Scientist: The target is a DUF559 domain-containing protein from Planctomycetota: MQPRKHRIPPEKTAQARSLRRDAPFPERILWRRLRGGQMGGHRFRRQHVVGPYIADFFCPDASLVIELDGLSHEGCHEYDAVRSRYMEDCGLRVVRFSNDEVVQNVDDVVYRIGLEVGLPP

The starting antibody Fv, numbered sequentially along each chain, is: VH: QVQLQQPGAELVKPGASVKLSCKASGYTFTYYPMNWVKQRPGQGLEWIGNIFPSIGLTNYNERFKSKATLTVDTSSSTAYMQLSSLTSDDSAVYYCARKDIYPAFPVYWGQGTLVTVSA VL: EIVMTQAAPSVPVTPGESVSISCRSSKSLLRSDGVNLLYWFLQRPGQSPQLLIYRASNRQSGVPDRFSGSGSGTAFTLRISRVEAEDVGVYYCLQTLEFPRTFGAGTKLELK

The two are predicted to dock like this:
Amino acid sequence: MQPRKHRIPPEKTAQARSLRRDAPFPERILWRRLRGGQMGGHRFRRQHVVGPYIADFFCPDASLVIELDGLSHEGCHEYDAVRSRYMEDCGLRVVRFSNDEVVQNVDDVVYRIGLEVGLPP
Amino acid sequence: QVQLQQPGAELVKPGASVKLSCKASGYTFTYYPMNWVKQRPGQGLEWIGNIFPSIGLTNYNERFKSKATLTVDTSSSTAYMQLSSLTSDDSAVYYCARKDIYPAFPVYWGQGTLVTVSA
Amino acid sequence: EIVMTQAAPSVPVTPGESVSISCRSSKSLLRSDGVNLLYWFLQRPGQSPQLLIYRASNRQSGVPDRFSGSGSGTAFTLRISRVEAEDVGVYYCLQTLEFPRTFGAGTKLELK
């Protein structure tokens, strides 16, 4: 029997992708790019209380909330709409990204957030 | 029961400042923006701005940016509006008002504070 | 800034009649989710304003069913059927689509 070429176990790849979709891992990926004023000096906060809700990311000086949409049950789109509407009624802008967008293309997500806080293209 | 309590009247001199209060009760103060509205005698309503107590976010009507400053004291559930450099044009009733959260939209108004600016 | 126009400054009405009050906006108030961000208030003499209609057509709890709102986009109507003495006051429309929030100039309803 010939030895098989060593490869990354499929279980580890699937586990990483699942964590990236369903768990706080995508939040950590994006936070690494937002923290410390990296977005042109704009300060972001994680898990910031906004009334009855907790925003995934909040930038006070831009009045901006960033929400990461995880996998969800029935009715999650309505909950997200109510949540976004509440925040907009309070004077905040809400921008949403999927967990897959963050995992697969964080540079594009960061670029689009930069535009939202007024960074040049 | 939601209540917004405002003092009935303030008499002030031209050039002075006044700080108007709106004490909220019957709800979670930090969950709702507090709006401020001006009404001159016999005239319509003007939106001044609002403040969201949870995060201190303010939105001002540009016409009032140099006139009004909105603050809150969350420990006393009280919203404040300071009016500076008062003139006779500032003589009006000033309301605080709270809008509910989507999807339900009850709106509660204070009774208003009559500000009279006279020499 | 969105300009709200209530063309009629006053409307005389006989008790028991129906009346309509118009409000126009300089920009569509129709949000992308199909909701019109238009509100109607009544201010009775000597009182604070009171919400009647939210999101163009929804009657606030406790408001009599003789009040109804209609319209979309830039043109809105408040209808009052079988007007009563307690309906006297000034009716304002308000947009909340954009900051600053803006009111119409008001329409005074007078019994006669």

Colleague: All structures and outcomes here are computed predictions, and real binding may differ.

Scientist: The first mutant combines heavy-chain P33A and N59T. P33 rests against target C90, while N59 has no steady contact. What happens?

Colleague: The pair is expected to hurt badly, and the starting design remains the running best. No reliable binding arrangement emerges, so neither edit can be singled out.

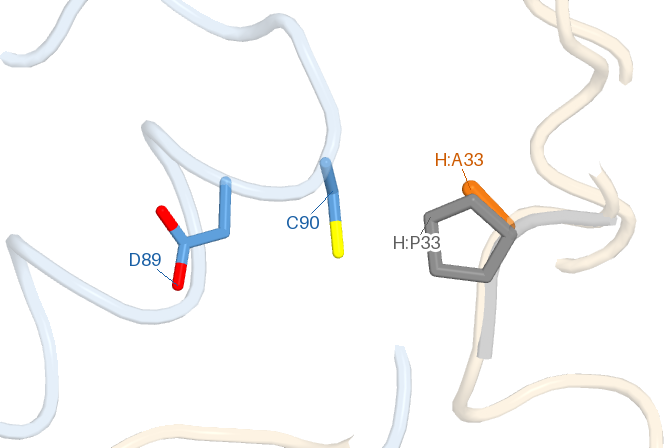
Heavy-chain P33A near target D89 and C90, with the old side chain gray, the new one orange and target residues blue. In every panel, a dashed line is a polar contact in that particular model; the discussion ignores those that don't recur across predictions.

Scientist: What about heavy-chain F52L with Y102E? F52, in CDR-H2, lies against target V50, Y86 and C90, and Y102, in CDR-H3, against V82 and R85.

Colleague: That is a predicted gain, and it becomes the running best. L52 keeps only C90, and E102 lies along R85, whose positive charge may suit it. The antibody also shifts, letting heavy-chain N59 and light-chain R101 hydrogen-bond to the backbone of target C90 and D89, respectively. The edits share the credit.

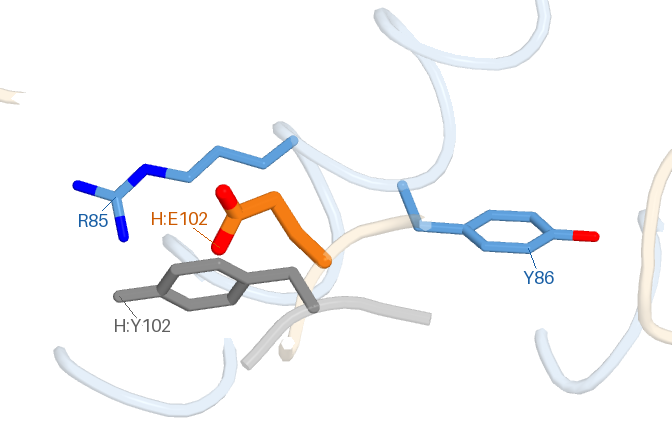
Heavy-chain Y102E beside target R85 and Y86.

Scientist: Heavy-chain S54 hydrogen-bonds to the backbone of target G51. How does S54N fare?

Colleague: The calculation disfavors it. Asparagine keeps that bond, adds one to target V49 and touches V50, but heavy-chain I55 loses V50. The larger residue may displace its neighbor's hydrophobic contact.

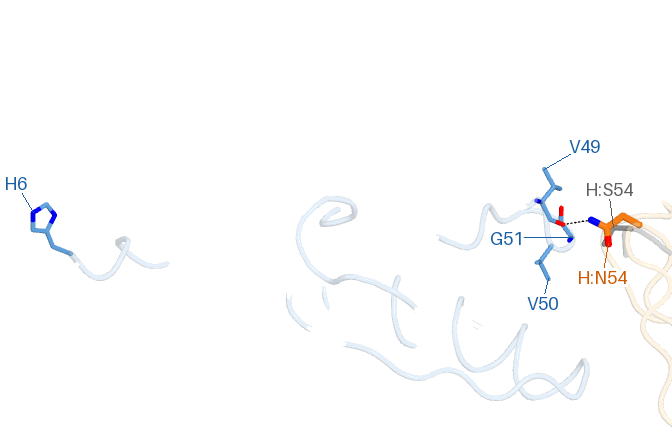
Heavy-chain S54N with target V49, V50 and G51.

Scientist: And heavy-chain D100Y? The aspartate only grazes target D89.

Colleague: Predicted binding is essentially unchanged, so the edit is not kept. The tyrosine finds no lasting contact, suggesting that this position contributes little.

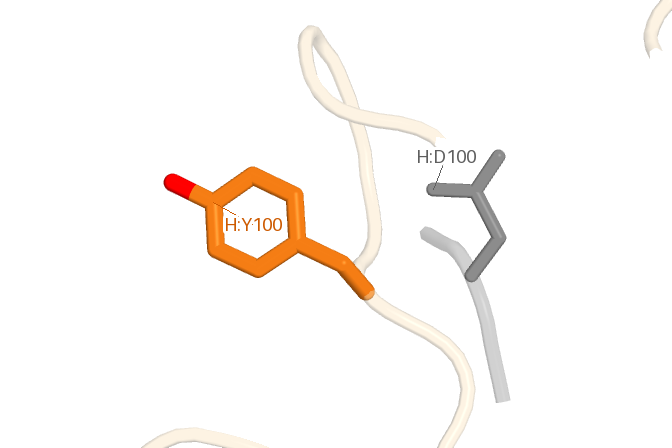
Close-up of heavy-chain D100Y.

Scientist: Suppose heavy-chain S54Q comes with L57V. S54 has its bond to target G51, and L57 covers G91 and L92.

Colleague: This mutant is predicted to bind far more weakly. Q54 merely brushes V49 and G51, V57 keeps only L92, and the antibody shifts. Glutamine may be too long and valine too short, though their effects cannot be separated.

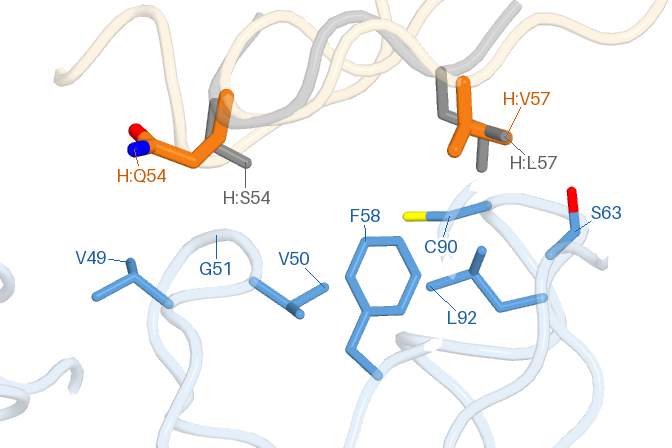
Heavy-chain S54Q and L57V with target residues including V49, G51 and L92.

Scientist: Heavy-chain L52 sits against target C90. Does L52I matter?

Colleague: The prediction is about level, and leucine stays. Isoleucine also meets C90, while heavy-chain I55 gains target L92 and heavy-chain P33 loses C90. Either aliphatic shape seems acceptable here.

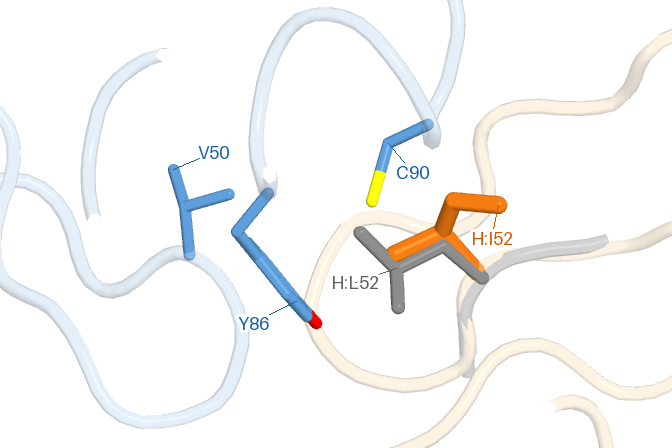
Heavy-chain L52I near target V50, Y86 and C90.

Scientist: Take heavy-chain K99Q and P106L, both in CDR-H3. K99 forms a salt bridge with target D89, and P106 has no stable contact.

Colleague: Together they are expected to help, and both enter the running best. Q99 trades the salt bridge for a hydrogen bond to the D89 backbone, and L106 stays off the target. A neutral side chain may be easier to bury, or leucine may reshape the loop. The contacts alone do not explain the gain.

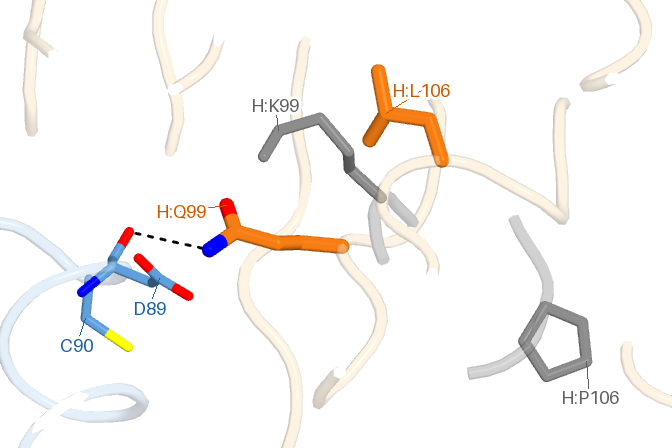
Heavy-chain K99Q and P106L, with target D89 and C90.

Scientist: What if heavy-chain Q99R joins light-chain F99A? The glutamine holds that backbone bond, and the phenylalanine lies across target D89, C90 and G91.

Colleague: The predicted loss is large, with no dependable placement of the antibody. Removing the ring may strip away packing, and arginine may crowd the same patch.

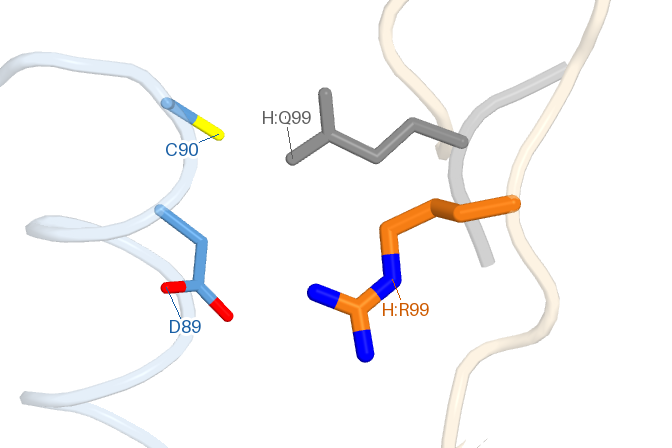
Heavy-chain Q99R near target D89 and C90.

Scientist: How about heavy-chain E102D with light-chain F99R? E102 now touches target V82 and salt-bridges to R85, with E78 nearby, while F99 covers D89 through G91.

Colleague: They are strongly disfavored by the calculation. D102 loses the salt bridge and hardly reaches V82. Light-chain R99 hydrogen-bonds to the backbone of target E88 and D89, which apparently cannot offset the lost packing and charge pairing.

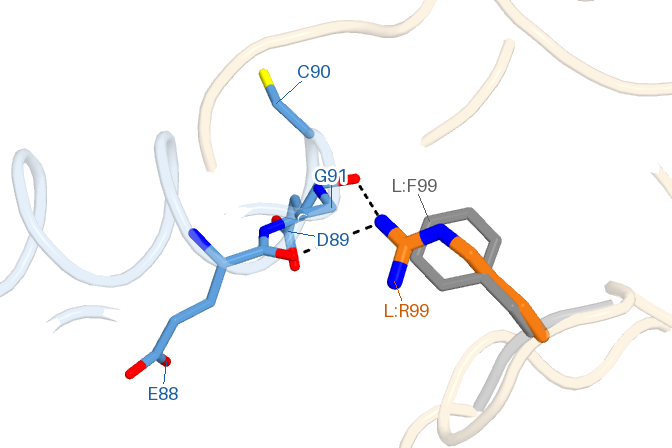
Light-chain F99R with target E88, D89, C90 and G91.

Scientist: What does heavy-chain P33A do alone? The proline, in CDR-H1, touches target C90.

Colleague: It is predicted to bind more tightly and becomes the running best. A33 gives up C90, but its backbone hydrogen-bonds to target Y86, plausibly through the amide hydrogen that proline lacks. The first mutant's loss may therefore reflect N59T, or the different residues then surrounding position 33.

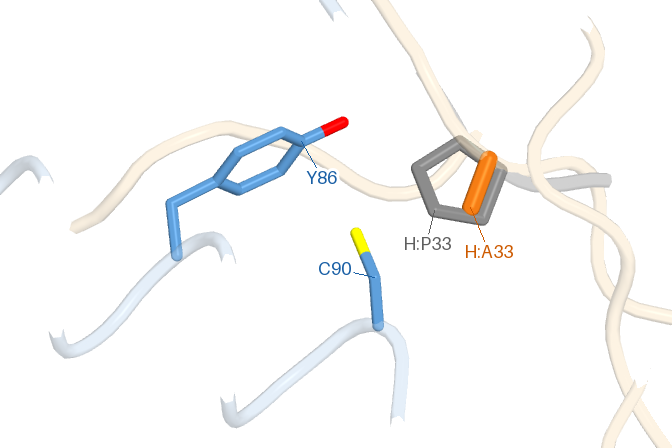
Heavy-chain P33A beside target Y86 and C90.

Scientist: Consider heavy-chain L52I and E102D together. L52 contacts target C90, and E102 contacts V82 and pairs with R85.

Colleague: The calculation shows a steep loss. I52 touches C90 and L92, and D102 keeps the salt bridge but loses V82. Since L52I was neutral in an earlier design, suspicion falls on the shorter aspartate, though it never appears alone.

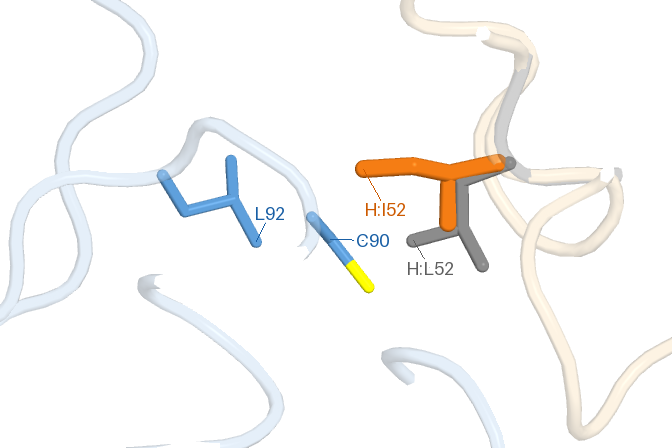
Heavy-chain L52I with target C90 and L92.

Scientist: And heavy-chain L52N with E102P, replacing those same contacts with target C90, V82 and R85?

Colleague: That is expected to hurt severely, and no trustworthy complex is predicted. Asparagine puts a polar group at a hydrophobic contact, while proline removes the charge and constrains the loop. Either could be responsible.

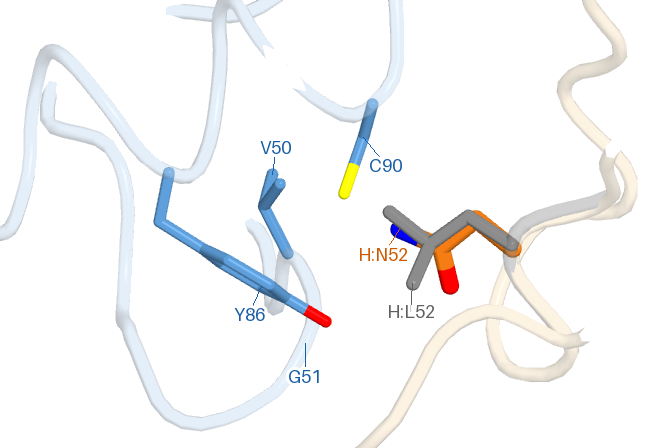
Heavy-chain L52N near target V50, G51, Y86 and C90.

Scientist: What of heavy-chain Y31W and Q99K? Y31 leans on target G51 and P52, its backbone bonding to Y86, and Q99 bonds to the D89 backbone.

Colleague: Binding is predicted to be much weaker. W31 preserves the tyrosine's contacts. K99 touches D89 and C90 without a bond or salt bridge, and heavy-chain A33 loses its bond to Y86. That fits a preference for glutamine at 99, but tryptophan may share the blame.

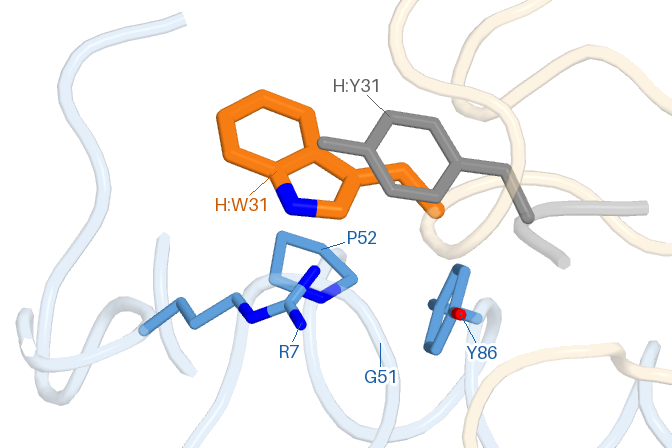
Heavy-chain Y31W with target R7, G51, P52 and Y86.

Scientist: And heavy-chain Y31L alone, at that same contact with target G51, P52 and Y86?

Colleague: It gives a predicted loss. Leucine retains P52 and the backbone bond to Y86 but loses G51, although heavy-chain I101 picks up P52. A flat ring probably covers this glycine-proline turn better.

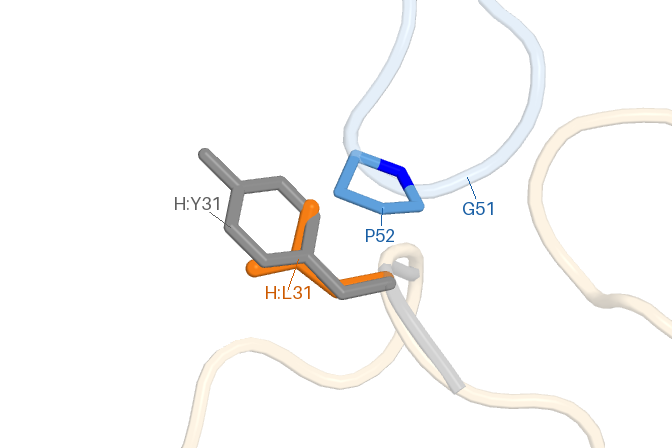
Heavy-chain Y31L beside target G51 and P52.

Scientist: Which design is best overall?

Colleague: The one with heavy-chain P33A, F52L, K99Q, Y102E and P106L and the original light chain, which the calculation favors far above the start: VH: QVQLQQPGAELVKPGASVKLSCKASGYTFTYYAMNWVKQRPGQGLEWIGNILPSIGLTNYNERFKSKATLTVDTSSSTAYMQLSSLTSDDSAVYYCARQDIEPAFLVYWGQGTLVTVSA VL: EIVMTQAAPSVPVTPGESVSISCRSSKSLLRSDGVNLLYWFLQRPGQSPQLLIYRASNRQSGVPDRFSGSGSGTAFTLRISRVEAEDVGVYYCLQTLEFPRTFGAGTKLELK

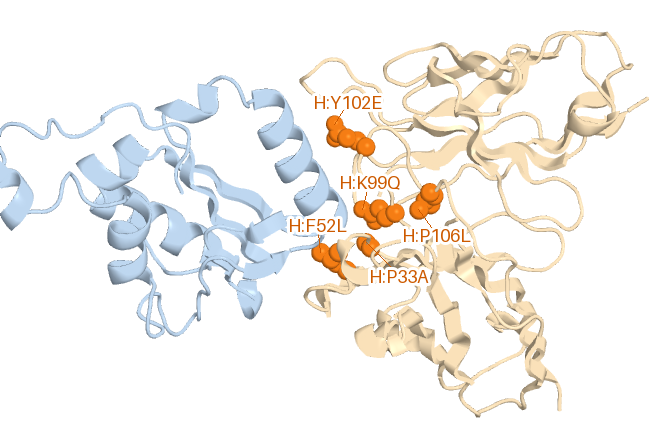
The final complex, with the target pale blue, the antibody pale orange and the changed side chains as orange spheres.

Scientist: So what does this target want from a binder?

Colleague: Along the target helix from V82 to C90, the predictions favor heavy-chain A33 bonding through its backbone to Y86, and I101 packing against that tyrosine. Designs with neutral heavy-chain Q99 at D89 and a long acidic E102 reaching V82 and R85 also do well, though both arrive in paired edits. Light-chain D33 and R101 add salt bridges to R85 and D89, respectively.

Around target V50 to P52, the preference is for an aromatic heavy-chain Y31 and a small polar S54. Aliphatic heavy-chain L52, I55 and L57, with the light-chain F99 ring, cover target V50, F58 and C90 to L92, while heavy-chain N59 bonds to the C90 backbone.

The predictions argue against enlarging heavy-chain 54 or putting leucine at 31. With less certainty, because the edits are paired, they also disfavor a positive residue at heavy-chain 99, shortening E102, a polar residue at 52 and removing the light-chain F99 ring.